Biochemist: A loop proline sits in this site on basic blue protein, from Pentapetalae. How does the nanobody meet it?

The target: MARQAQGGCSASQATTVAATLLVLLFLRFHSTEATSTFTVGDTSGWTYNIQSWTNGKQFKAGDTLIFNYDASIHNVAVVDGNNYQSCRASPTSKSFSSGKDQIKLSKGRNYFICSIPGHCEAGLKLAVDAS

The starting nanobody: DVQLVESGGGLVQAGGSLRLSCAASGFDFSSYLMYWGRQAPGKGREWVSFISSNGGMTAYASSVKGRFTISRDNAKNTLYLQMNNLKPEDTALYYCAKAAGPPGGGPASWGQGTQVTVSS

This is the structural model for those sequences.
Amino acid sequence: MARQAQGGCSASQATTVAATLLVLLFLRFHSTEATSTFTVGDTSGWTYNIQSWTNGKQFKAGDTLIFNYDASIHNVAVVDGNNYQSCRASPTSKSFSSGKDQIKLSKGRNYFICSIPGHCEAGLKLAVDAS
Amino acid sequence: DVQLVESGGGLVQAGGSLRLSCAASGFDFSSYLMYWGRQAPGKGREWVSFISSNGGMTAYASSVKGRFTISRDNAKNTLYLQMNNLKPEDTALYYCAKAAGPPGGGPASWGQGTQVTVSS
């Protein structure tokens, strides 16, 4: 007797499997879309010698960093690796000076400096890897 | 009002040392972060070093780090720069400056400067 092409599941089993797959896909989708917000320096804010604040933290693309500081004495510049090393913001660098900046992390290395003379050299600089 | 008077410059042979002083008046010196800057012939003014109001934090431009030491005496309203192992590239007019605000900020009020000339 030739067997017809059968999908393998009864209507009840197919409904249960589909619902289970949708729940698993929904959970996976929610898991992969979760992002975190970090306040740079915690209660101390964006300040000198800030790099150690990253110890023990894991960052992902899409996470947000909050930079809190006195805008009359600091700023935040988003720079590339060369400018991070040299502590110089280029004319094309994105710069923030609100005193409470929210900056979303890109995948890969993210570099931030204060471009006020001497501040980056004093450790007001931050490198963050986001996976 | 703000007065900053630098001294201690001069002519020195490469490898030598100088100590600069900056006498400050007209503001509450002990409340302000202070800078040393310099201007070489034909170049713009650049920062050299800064020191926080209580002296607890210092920073140096990469070209002078390890050779220069900034200090302050708040009882005497005086800022200092000890310059060791001087090079011809250090030849410049050296200025002290008061930062824009008490907690920090960039240099805002400058002195007239003292000349440092390093011969090879």

Structural biologist: That is target P117, numbering each chain sequentially rather than by an antibody scheme. Binder Y35, W47 and P107 gather around it. The target's site includes loop residues Y48, D70, I73, I116 and G118, and helical H119, E121 and A122. All structures and binding effects here are computed and would need experimental confirmation.

Biochemist: Each step is compared with the best design so far, the parent. What does the binder mutation M57Y do?

Structural biologist: It is expected to give a much weaker binder. The CDR2 methionine rests against target Y48, while the tyrosine variant has no reliable predicted placement. A rigid ring may not fit where a flexible chain does.

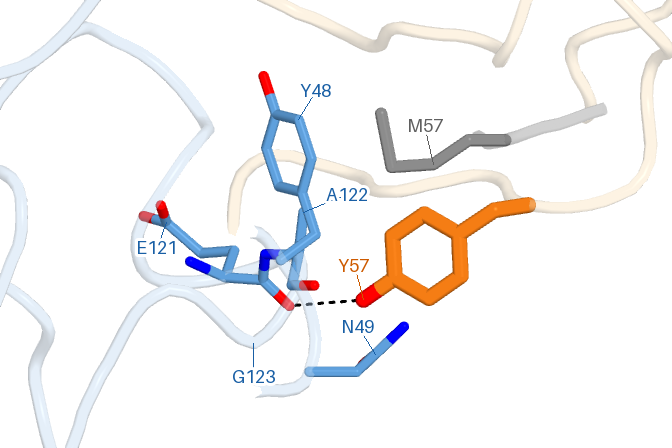
M57Y near target Y48 and A122, with the old side chain gray, the new one orange and target residues blue. Only one of the repeated predictions is pictured each time, with dashes for its possible hydrogen bonds; some don't hold up in repeat predictions, and the text doesn't count them.

Biochemist: And F50S, also in CDR2?

Structural biologist: A far weaker binder is expected. Phenylalanine covers target Y48, G118, H119 and A122; with serine, the docking is uncertain. A small polar group probably leaves that surface unfilled.

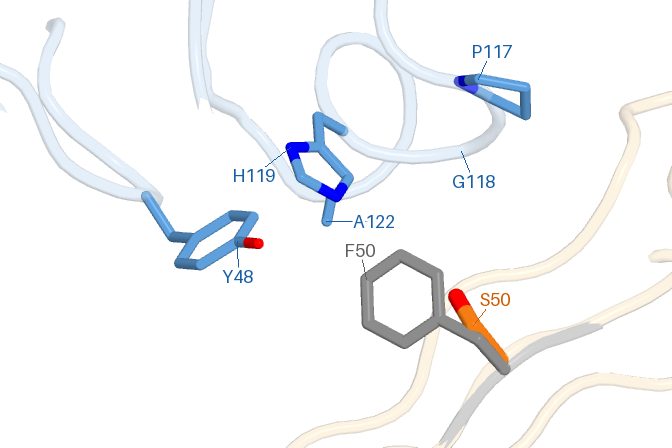
F50S with target Y48, G118, H119 and A122.

Biochemist: What about G105N in CDR3?

Structural biologist: That variant is expected to be much weaker too. Glycine grazes target I73, I116 and H119, and asparagine yields no convincing complex, perhaps for lack of room.

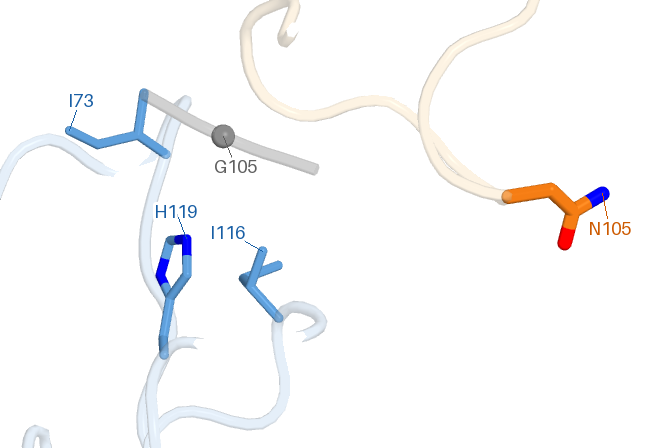
G105N beside target I73, I116 and H119.

Biochemist: How does Y35F fare in CDR1?

Structural biologist: The prediction is a far weaker binder. Tyrosine lies against target P117 and hydrogen-bonds to its backbone. Phenylalanine lacks only the hydroxyl, yet the binding mode becomes uncertain, suggesting that this bond anchors the nanobody.

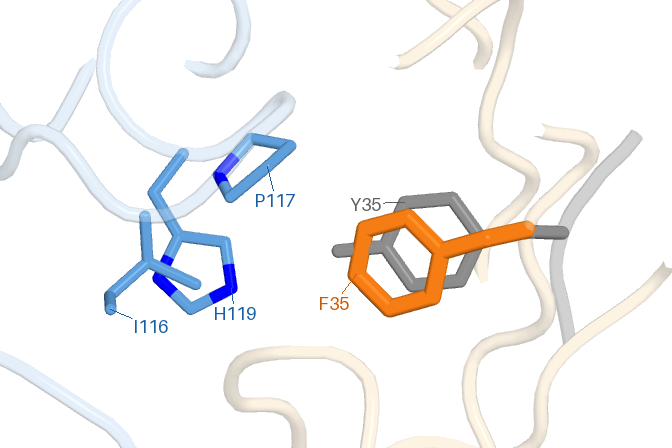
Y35F with target I116, P117 and H119.

Biochemist: What happens with P103K in CDR3?

Structural biologist: It is expected to be a stronger binder and becomes the parent. Proline presses on target I73, whereas lysine only brushes I73 and Y48, and binder F50 loses its packing on target Y48. These contacts don't explain the gain.

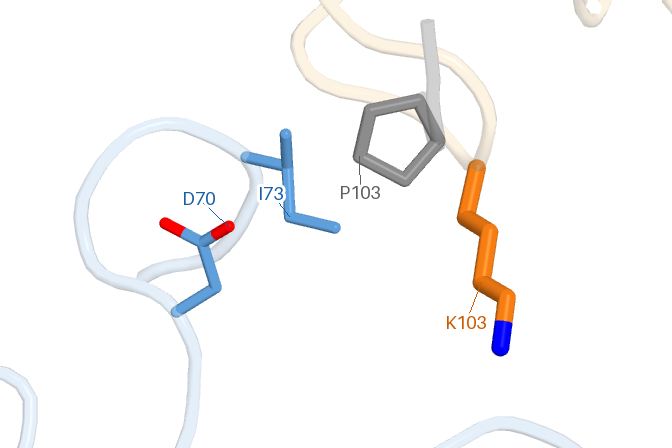
P103K near target D70 and I73.

Biochemist: And G105A on that parent?

Structural biologist: Expect a weaker binder. Like glycine, alanine skims target S72, I73, I116 and H119, and binder K103 now settles against I73. The cost may lie in the loop's backbone, since glycine allows conformations that alanine disfavors.

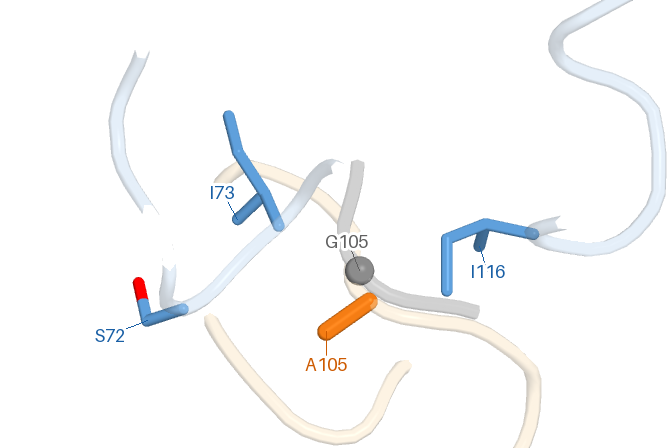
G105A beside target S72, I73 and I116.

Biochemist: What about its neighbor, G106L?

Structural biologist: This is expected to be a much weaker binder. Leucine turns a faint contact with target I116 and P117 into packing, and binder F50 regains target Y48. Added contact evidently isn't enough, possibly because replacing glycine strains CDR3.

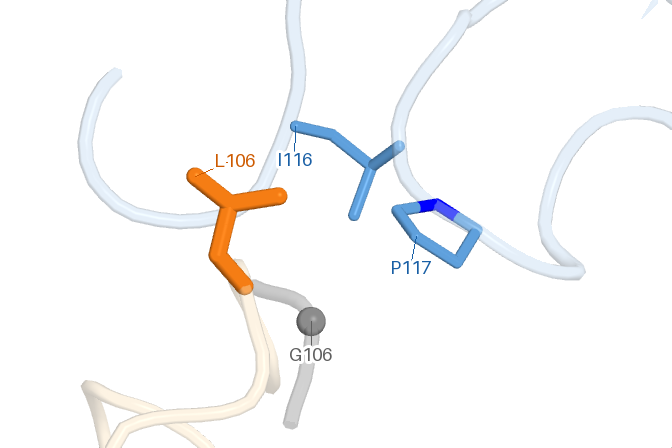
G106L with target I116 and P117.

Biochemist: And G104V, in the same loop?

Structural biologist: Again, a far weaker binder is predicted. Glycine lightly touches target I73, and the valine variant can't be placed with confidence. A β-branched residue may resist the bend needed here.

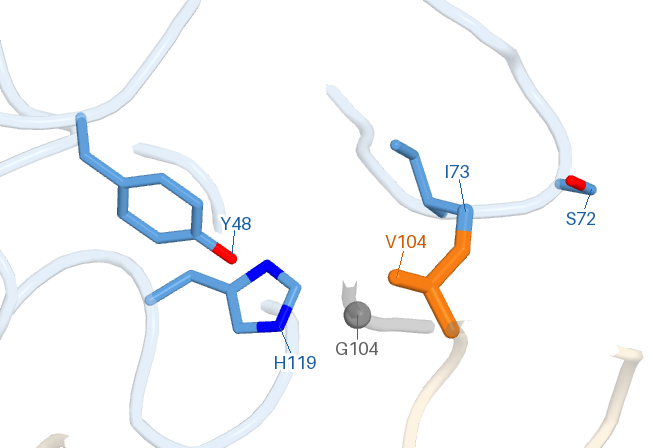
G104V near target Y48, S72, I73 and H119.

Biochemist: What does G105I do?

Structural biologist: It is expected to make a much weaker binder. Glycine's light contacts with target S72, I73, I116 and H119 give way to an uncertain complex. Alanine costs less than asparagine or isoleucine, which suggests tight space.

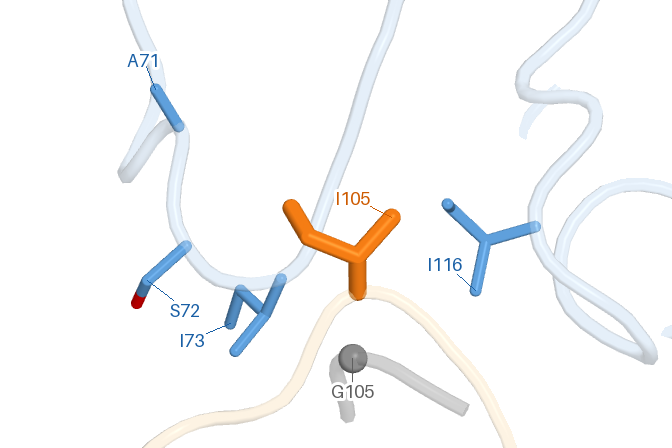
G105I beside target S72, I73 and I116.

Biochemist: Back in CDR2, how about A59K?

Structural biologist: A much weaker binder is the expectation. Lysine keeps alanine's contact with target A122, and binder F50 regains target Y48, but binder Y35 stops packing against target P117. The longer chain may nudge the nanobody off that anchor.

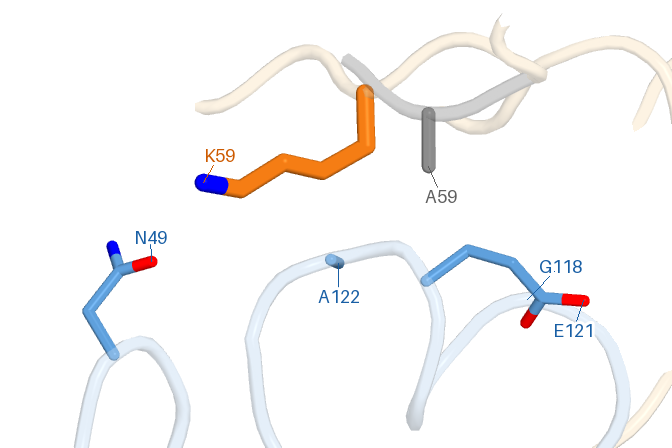
A59K with target G118, E121 and A122.

Biochemist: And F50Y?

Structural biologist: That is expected to be a far weaker binder. In this parent, phenylalanine lies on target G118, H119 and A122; with tyrosine, no dependable arrangement emerges. The hydroxyl may crowd the patch or be buried without a partner.

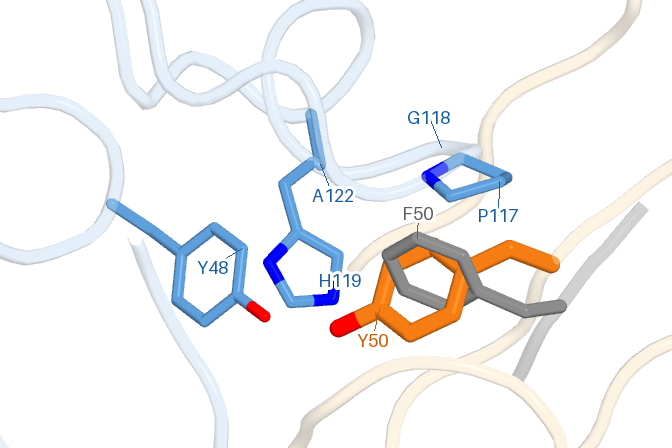
F50Y near target G118, H119 and A122.

Biochemist: What does M57Y do now that the parent carries K103?

Structural biologist: It is still predicted to be much weaker. Methionine again meets target Y48, and tyrosine again leaves the placement unresolved, so the penalty holds in both backgrounds.

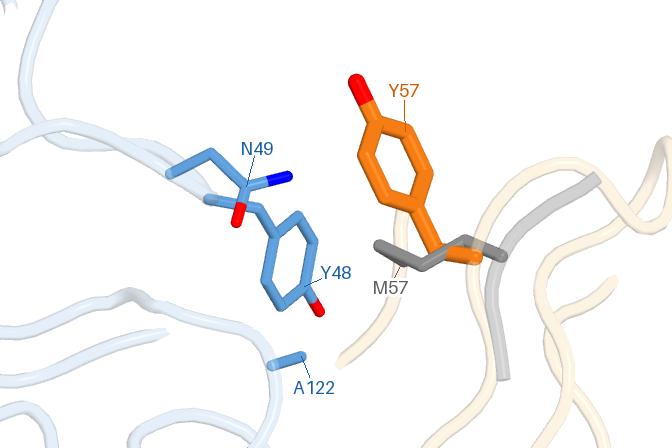
M57Y with target Y48, N49 and A122.

Biochemist: How about A59W?

Structural biologist: Expect a far weaker binder. Alanine sits against target A122, while tryptophan gives no trustworthy docking. Together with lysine, this suggests that large side chains don't fit beside the helix.

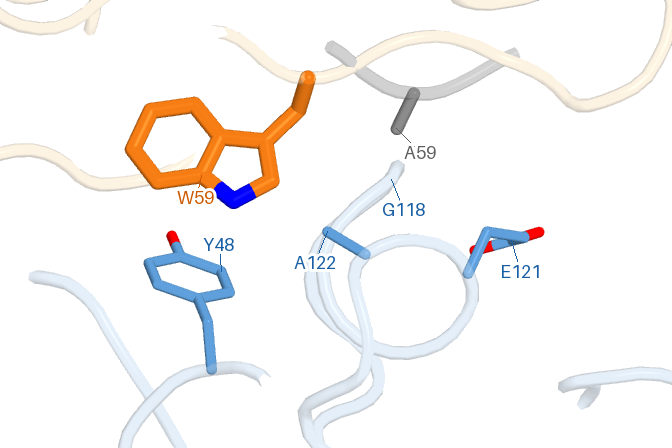
A59W beside target Y48, E121 and A122.

Biochemist: What comes of G101S in CDR3?

Structural biologist: A stronger binder is expected, and the mutation is carried forward. Glycine has no consistent target contact, and serine just grazes target I73, but binder K103 now forms a salt bridge with target D70. Serine may help indirectly, shaping the loop so those opposite charges meet.

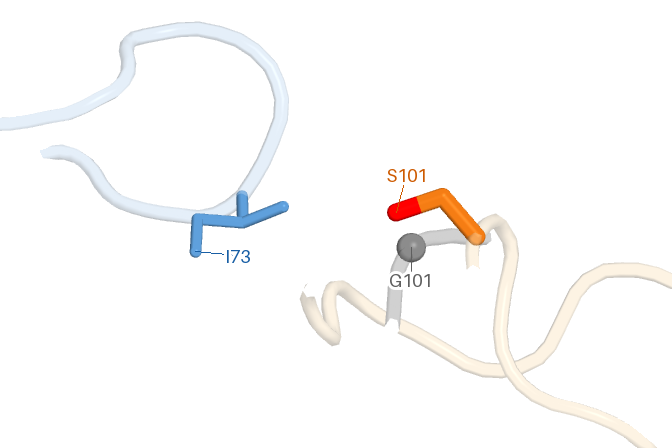
G101S near target I73.

Biochemist: And F50L?

Structural biologist: This is expected to be a stronger binder, making it the new parent. Phenylalanine contacts target G118, H119 and A122, and leucine keeps only G118. However, binder Y35 and the backbone of binder G105 gain hydrogen bonds to target H119, and binder M57 reaches target A122. Leucine plausibly lets the surfaces settle closer than either ring does, while keeping the hydrophobic bulk that serine lacks.

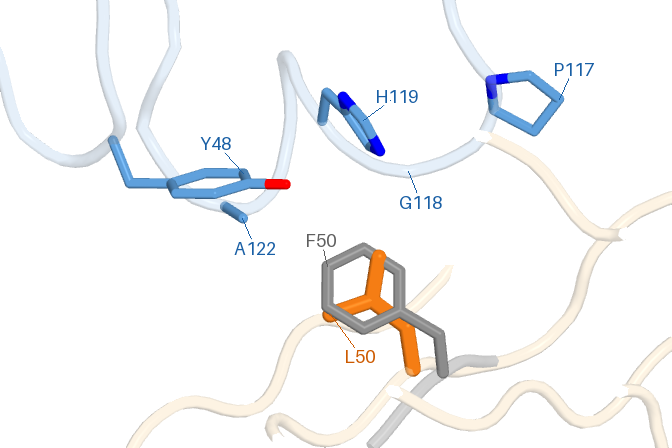
F50L with target G118, H119 and A122.

Biochemist: Which design ranks highest overall?

Structural biologist: The one combining P103K, G101S and F50L, which is expected to be a much stronger binder than the start and has a confidently predicted interface.

Its sequence: DVQLVESGGGLVQAGGSLRLSCAASGFDFSSYLMYWGRQAPGKGREWVSLISSNGGMTAYASSVKGRFTISRDNAKNTLYLQMNNLKPEDTALYYCAKAASPKGGGPASWGQGTQVTVSS

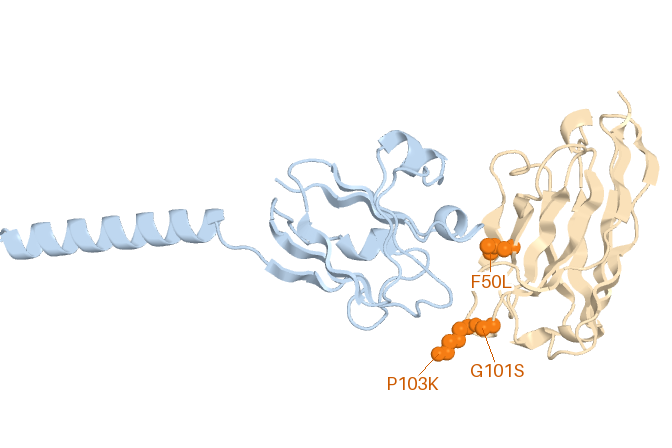
The whole final complex, with the target pale blue, the binder pale orange and side chains that differ from the start as orange spheres.

Biochemist: So what does this target want from a binder?

Structural biologist: The predictions favor enclosing target P117 with binder Y35, P107 and framework W47, keeping the tyrosine hydroxyl for hydrogen bonds to target P117 and H119. In CDR2, they favor a medium-sized hydrophobic leucine at 50, flexible methionine at 57 against target Y48 and A122, and small alanine at 59 beside the helix. In CDR3, they favor lysine at 103 facing target D70, accompanied by serine at 101, and glycines at 104 to 106, with the G105 backbone bonding to target H119. They argue against serine or tyrosine at 50, tyrosine at 57, bulk at 59 and added side chains along that glycine stretch.